# Editing a minibinder against restriction endonuclease R.IB

The target is the bacterial restriction endonuclease R.IB.

Target sequence: MLKKSENIGFQTEVSSKKFALNLGSDQKIFDFVITAGGVTYLIEANFYSTGGSKLNEIARSYIEIAQKISLCSGYKFVWITDGQGWRAAKNKLEEAYKSVKIYNLATLHCFVKELKNV

Starting binder: MSSKEAKRIRNELILLLIKYLIKKDDEDVKKEEKEYEKLIEKKIEEAEKDKNEEAIKDLEEILNIMYKLMQ

Predicted starting complex, target first:
Amino acid sequence: MLKKSENIGFQTEVSSKKFALNLGSDQKIFDFVITAGGVTYLIEANFYSTGGSKLNEIARSYIEIAQKISLCSGYKFVWITDGQGWRAAKNKLEEAYKSVKIYNLATLHCFVKELKNV
Amino acid sequence: MSSKEAKRIRNELILLLIKYLIKKDDEDVKKEEKEYEKLIEKKIEEAEKDKNEEAIKDLEEILNIMYKLMQ
């Protein structure tokens, strides 16, 4: 019972080509890959300290990637993002929370709780 | 310092934070907390040498969260 957390694997900067994913013509390098309980978590991490014109586009892109990965058994997409720049695109980020597993630094412990319970 | 290197340093610290959170309820982790703190401080020192202010800001935020979790 107490040993599940000892079987968590970590990799960094892993190409989507290593996995049976259907992302179309796009190739993606995930910032992290964490394996726990037979699930492969595909993780992007980005922090935006200042607002920029690209924030809405970034969120839309990750909504799309999350939808594609949700069709792939054994894989989950996770987005770790934070920073004051999201104030400029708050509505798009709120939309993304509805369909993407998103964590920030303050809620990262919730992601870890999931990893321990898979 | 390039934005690619700043992102790499930040990602290393995020991974360290995840590893810390996985083990923090383990009684043995208390002795490792000092080692995680030292590693984060070393990464901040590296970012300061490269004058990467954005990386320094991100790293200090992660360190502050780690301190709160160690309480």
């Amino acid at each position: 019972m107490l040993k599940k957390s000892e079987n968590i694997g970590f990799q960094t900067e892993v190409s989507s080509k290593k996995f049976a994913l259907n992302l179309g013509s796009d190739q993606k390098i995930f910032d992290f890959v964490i394996t726990a309980g037979g699930v492969t978590y595909l993780i992007e991490a980005n922090f935006y300290s200042t607002g920029g014109s690209k924030l809405n586009e970034i969120a839309r892109s990750y909504i799309e990637i999350a939808q594609k990965i949700s069709l792939c058994s054994g894989y989950k997409f996770v987005w770790i993002t934070d920073g004051q720049g999201w104030r400029a695109a708050k509505n798009k980020l709120e939309e993304a929370y509805k369909s993407v597993k998103i964590y920030n630094l303050a809620t990262l412990h919730c992601f870890v709780k999931e990893l321990k319970n898979v | 310092m390039s934005s690619k290197e700043a992102k790499r340093i930040r990602n290393e610290l995020i991974l360290l934070l995840i590893k810390y959170l996985i083990k923090k309820d383990d009684e043995d982790v208390k002795k490792e907390e000092k080692e995680y703190e030292k590693l984060i401080e070393k990464k901040i020192e590296e970012a300061e040498k490269d004058k990467n202010e954005e990386a320094i800001k991100d790293l200090e935020e992660i360190l502050n969260i780690m301190y709160k979790l160690m309480q």

Nothing here is measured in a lab: the structures are predicted, and each outcome comes from a computed score.

Round 1. The starting binder is the first reference. The edit is I to L at position 14, where the isoleucine on helix 1 rests against target F32 and F47. The ranking is essentially unchanged. Leucine keeps both contacts and adds target I80, suggesting that either hydrophobic shape fits. The reference stays.

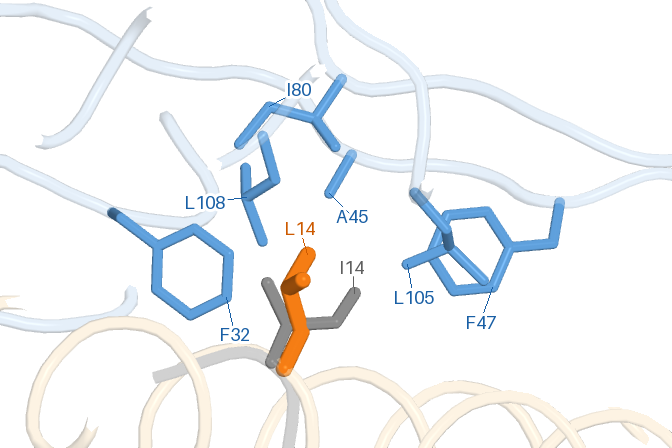
I to L at position 14 near target F32, F47 and I80, with the old side chain gray, the new one orange and target residues blue. These views use one predicted model apiece and draw its polar contacts as dashes; the text goes by what most predictions agree on, which may be fewer bonds.

Round 2. Two edits fall on helix 3: K to N at position 57, which grazes target S49, and I to T at position 65, which lies against target L105. The pair is predicted to be tolerated, without gain, and is not kept. Both contacts persist, so position 65 seems not to need a fully hydrophobic side chain.

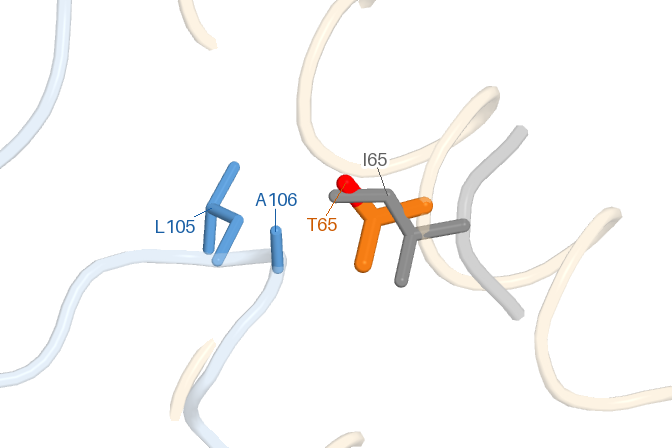
I to T at position 65, beside target L105 and A106.

Round 3. The edits are R to Y at position 8, which brushes target E13, and K to L at position 19, which leans on target F10. The variant ranks lower and is dropped. It cannot be placed reliably on the target, so contacts offer no explanation.

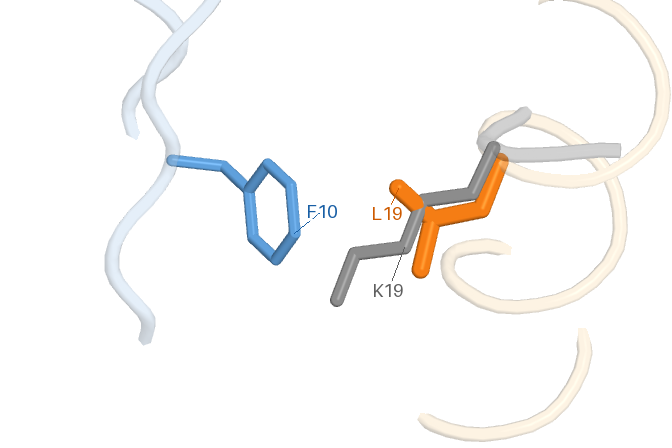
K to L at position 19, beside target F10.

Round 4. L to M at position 17 comes with E to Q at position 61. The leucine touches target L108, and the glutamate sits near the similarly negative target D82. The score is about level, and the reference stands. Methionine adds target L105, while glutamine has no stable partner. Removing the charge repulsion brings no evident benefit in this pairing.

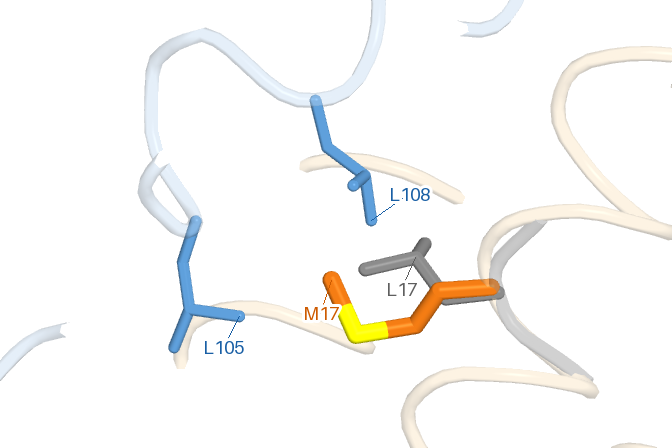
L to M at position 17, with target L105 and L108.

Round 5. The edits are L to W at position 17 and I to Y at position 65, whose old side chains meet target L108 and L105 respectively. The modelled interface holds steady, and neither is kept. Both contacts survive and tyrosine adds target F47, but binder I62 leaves target L105. Gains and losses may cancel.

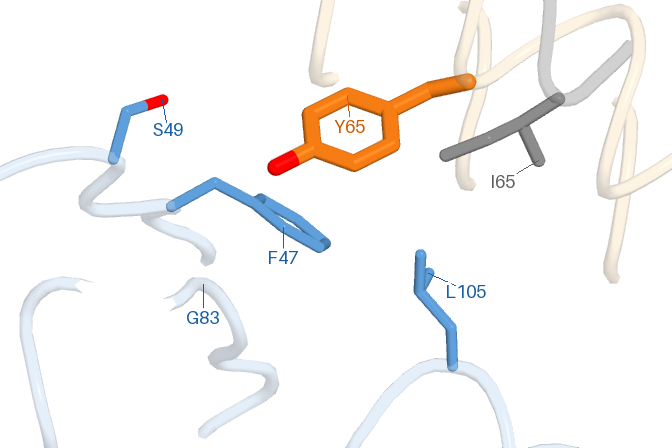
I to Y at position 65 near target F47 and L105, with the old binder overlaid on the new pose.

Round 6. I to Q at position 14 accompanies L to P at position 21. The isoleucine contacts target F32 and F47, the leucine target L108 and V112. The variant is far inferior by the score and is discarded. No reliable pose emerges. Glutamine brings a polar group to a hydrophobic patch, and proline disrupts helical hydrogen bonding, so either could be responsible.

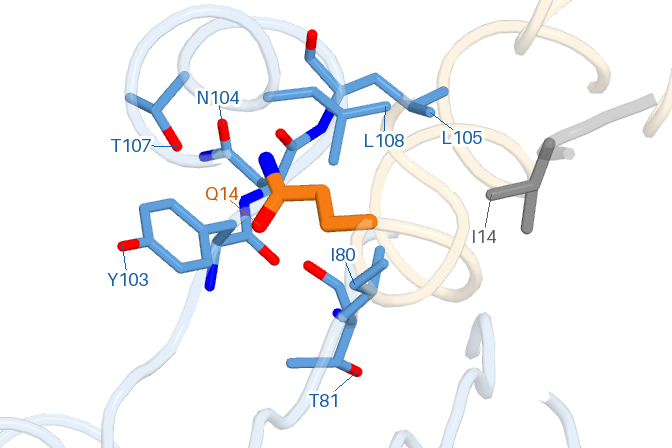
I to Q at position 14 near target I80, L105 and L108, with the variant overlaid on the earlier design's pose.

Round 7. The edit is R to Y at position 10, where the helix 1 arginine lies against target F47. The modelled interface improves greatly, and this becomes the reference. Tyrosine keeps that partner, and an aromatic ring probably suits it better than a flexible, charged chain. Among other shifts, binder K7 gains a hydrogen bond to the backbone of target A45, binder I14 trades target F47 for I80, and binder D25 loses its salt bridge to target K116.

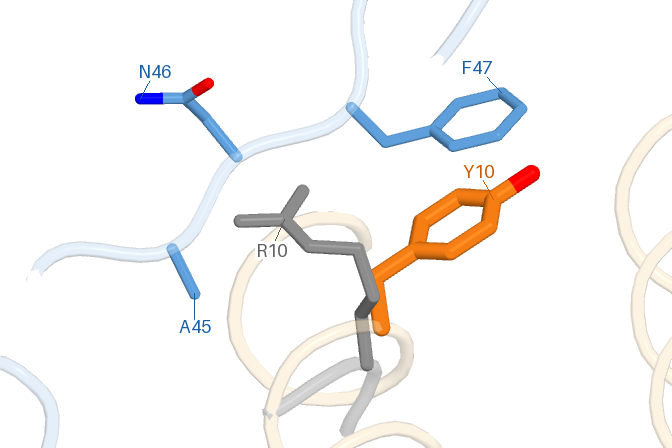
R to Y at position 10, with target A45, N46 and F47.

Round 8. Y to W at position 10 is paired with I to E at position 22. The tyrosine touches target F47, and the isoleucine sits among target S5, I8, F10 and K116. This variant ranks lower and is set aside. Tryptophan adds target N46 and L105, but glutamate retains only target K116. Lost hydrophobic packing is a plausible cause, although neither edit is tested alone.

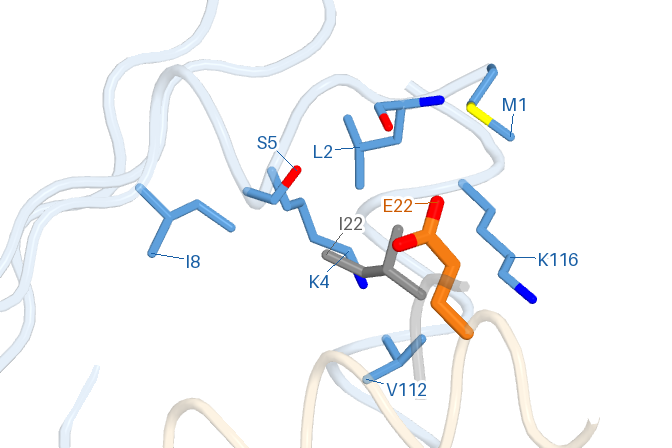
I to E at position 22, near target S5, I8 and K116.

Round 9. The edits are L to I at position 13 on helix 1 and Y to L at position 36 on helix 2. Neither old residue consistently touches the target. The pair is predicted to be highly damaging and is rejected. The replacements make no stable contact either, yet binder L15 loses target F32, and binder K19 and I22 lose target F10. Altered packing within the binder may shift helix 1.

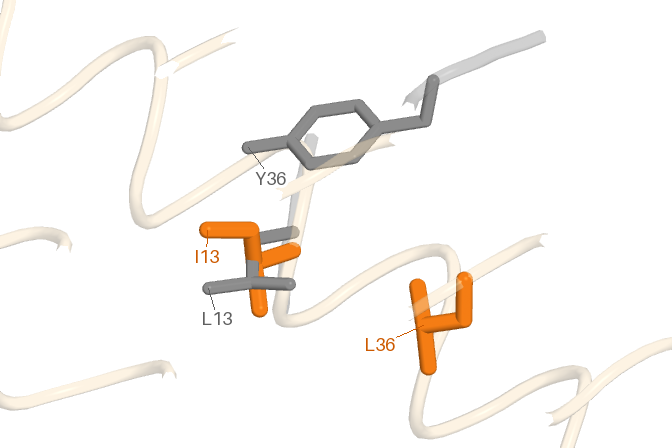
L to I at position 13 and Y to L at position 36, with no target residue close enough to draw.

Round 10. L to F at position 69 replaces a helix 3 residue that only skims target L105. The ranking hardly moves, so the reference remains. Phenylalanine settles against target L108, but extra hydrophobic contact here apparently adds little.

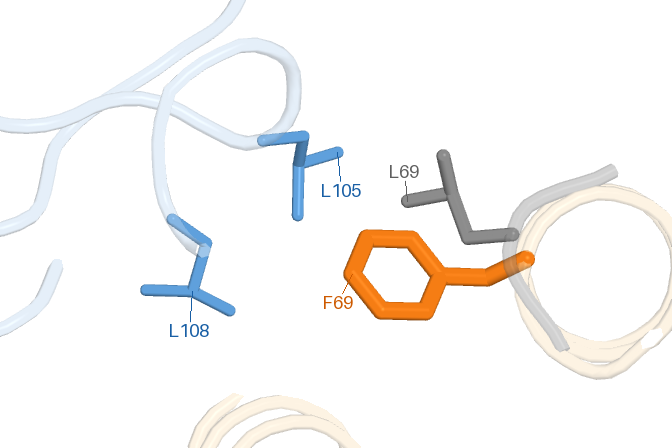
L to F at position 69, with target L105 and L108.

Round 11. A to L at position 6 and K to E at position 57 alter residues with no lasting target contact in the reference. The predicted effect is neutral, and neither is retained. The new side chains do not engage the target either, which probably explains the result.

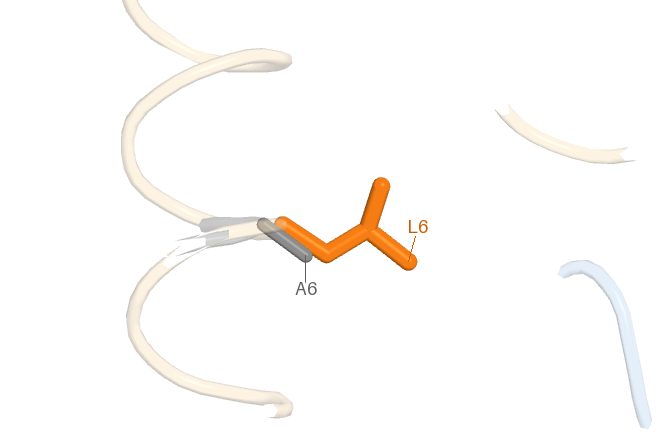
A to L at position 6, with no target residue near enough to show.

Round 12. The edit is L to F at position 15, where the helix 1 leucine nestles against target F10 and F32. It is expected to reduce affinity and is not adopted. Phenylalanine keeps both partners and adds target T12, so the contacts alone do not explain the decline. The rigid ring may fit less comfortably.

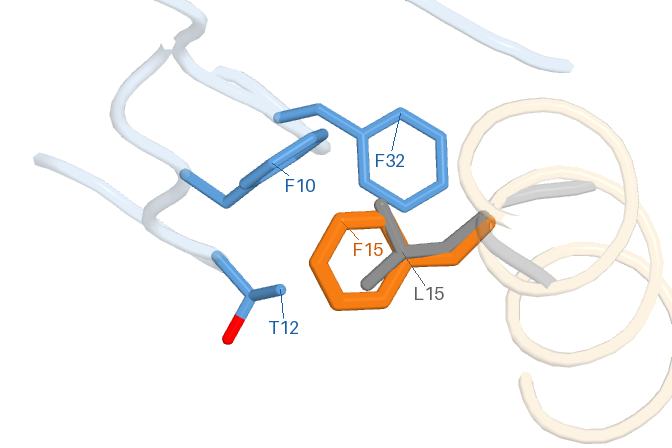
L to F at position 15, among target F10, T12 and F32.

Round 13. L to E at position 15 comes with L to T at position 17. The first leucine touches target F10 and F32, the second target L108. The modelled interface deteriorates sharply, and the reference holds. Threonine keeps its partner, but glutamate loses target F32, and binder I22 loses target F10. A charge on this aromatic patch is a likely cost, though threonine may also weaken the helix.

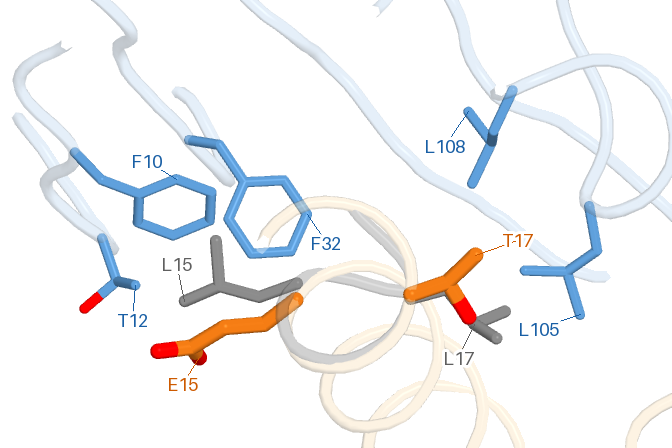
L to E at position 15 and L to T at position 17, near target F10, F32 and L108.

Round 14. L to Y at position 21 changes a residue that contacts target L108, H109 and V112 and hydrogen bonds through its backbone to target K116. The variant ties roughly with the reference and is not kept. Tyrosine preserves all these interactions, suggesting room for a larger side chain.

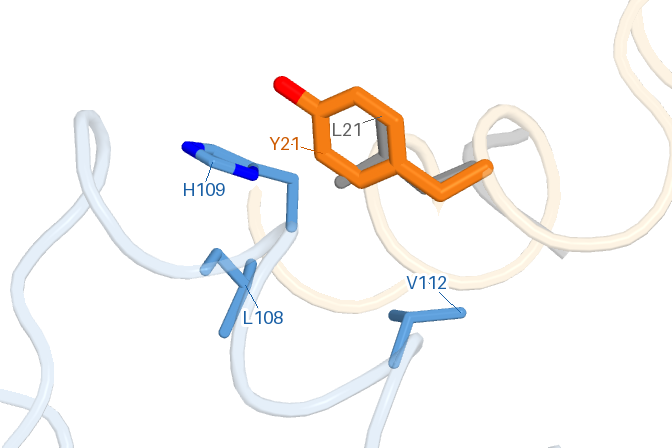
L to Y at position 21, with target L108, H109 and V112.

Round 15. The edits are I to G at position 65, which rests on target L105, and L to T at position 69, which grazes it. The variant is superior by the score and becomes the reference. Glycine scarcely reaches target L105, while threonine hydrogen bonds to its backbone. Binder Y10 gains target A45, I80 and T81. Less bulk on helix 3 may let helix 1 seat more closely, but the credit belongs to the pair.

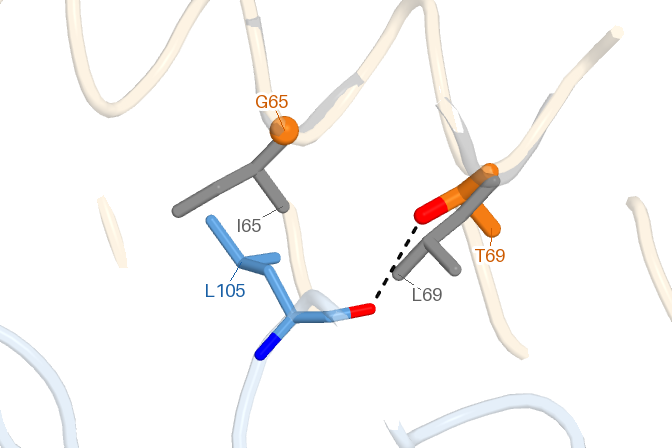
I to G at position 65 and L to T at position 69 beside target L105, with the old binder overlaid on the new pose.

Round 16. A to L at position 6 is combined with I to V at position 14. The alanine brushes target F47, and the isoleucine meets target F32, I80 and L105. Together they are expected to enhance affinity, and both enter the reference. Leucine now lies against target F47, valine keeps target F32 and I80, and binder N11 gains a hydrogen bond to the backbone of target A45. Leucine made no stable contact in round 11, so its usefulness may depend on its surroundings, but neither edit is isolated.

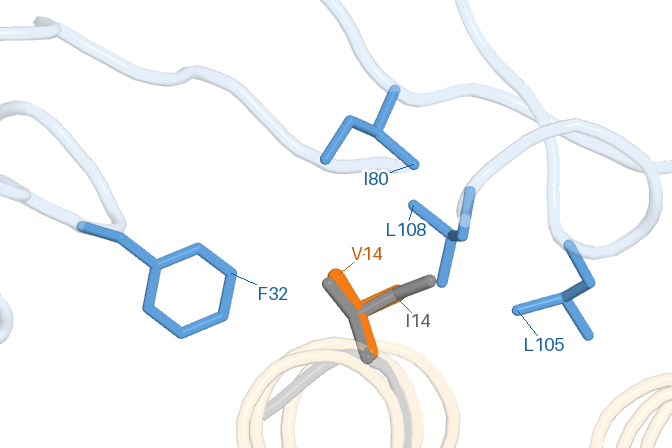
I to V at position 14, near target F32, I80 and L105.

Round 17. L to R at position 6 accompanies E to D at position 61. Both old residues contact target F47, and the glutamate is also near target D82. The modelled interface deteriorates, leaving the reference in place. Arginine touches target F47 and S49, aspartate only skims target F47 and Q84, and binder N11 loses its hydrogen bond to target A45. Poorer packing around target F47 may contribute.

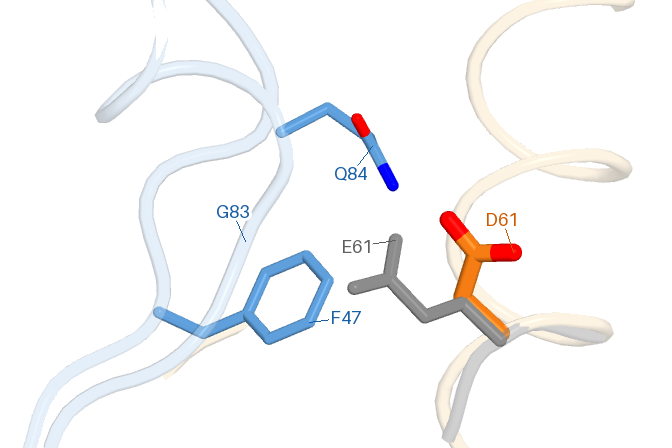
E to D at position 61, with target F47, G83 and Q84.

Round 18. The edit is M to H at position 66, a helix 3 residue in faint contact with target L105. The variant is inferior by the score and is dropped. Histidine's contact is equally faint, but binder I18 loses target F10, and binder I22 loses its backbone hydrogen bond to target K116. The effect is probably indirect, perhaps through packing between the binder's helices.

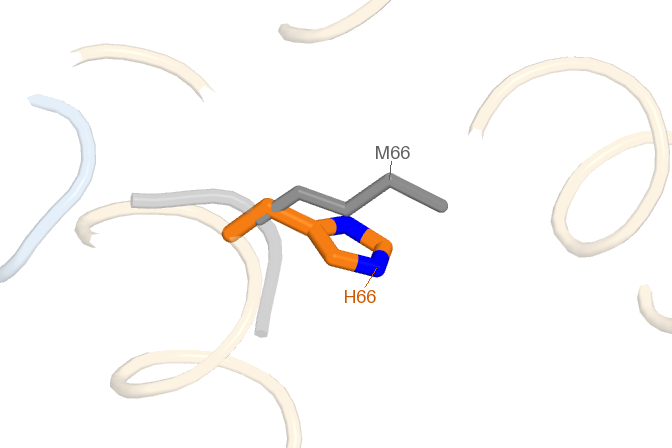
M to H at position 66, with no target residue close enough to appear.

The best design overall is the one from round 16, which ranks far higher than the start and has a confidently predicted interface. It carries A to L at position 6, R to Y at position 10, I to V at position 14, I to G at position 65 and L to T at position 69.

Final binder: MSSKELKRIYNELVLLLIKYLIKKDDEDVKKEEKEYEKLIEKKIEEAEKDKNEEAIKDLEEILNGMYKTMQ

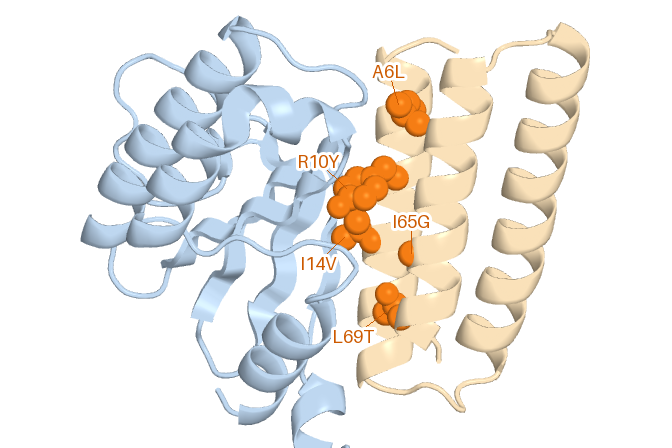
The whole final complex, with the target pale blue, the binder pale orange and side chains that differ from the start as orange spheres.

The predictions favor a binder whose helix 1 presents a largely hydrophobic face. The clearest preference is tyrosine at position 10, against target F47 and, in the final model, hydrogen bonded to target D82. Aliphatic side chains suit positions 14, 15, 18 and 22, which together cover target I8, F10, F32, I34 and I80. Positions 17 and 21, over target L108, accept larger hydrophobic or aromatic residues without gain. Binder K7 and N11 supply polar anchors to the backbone of target A45, and the lysine also pairs with target D31. Binder L6 with V14, and G65 with T69, are favored as pairs.

The predictions disfavor phenylalanine at position 15 and histidine at position 66. Paired edits also argue, less directly, against acidic residues at positions 15 and 22, glutamine at 14, proline at 21, and arginine at 6 with aspartate at 61. They favor preserving binder R8 with K19, and L13 with Y36: even residues with little target contact may hold the binding face in shape.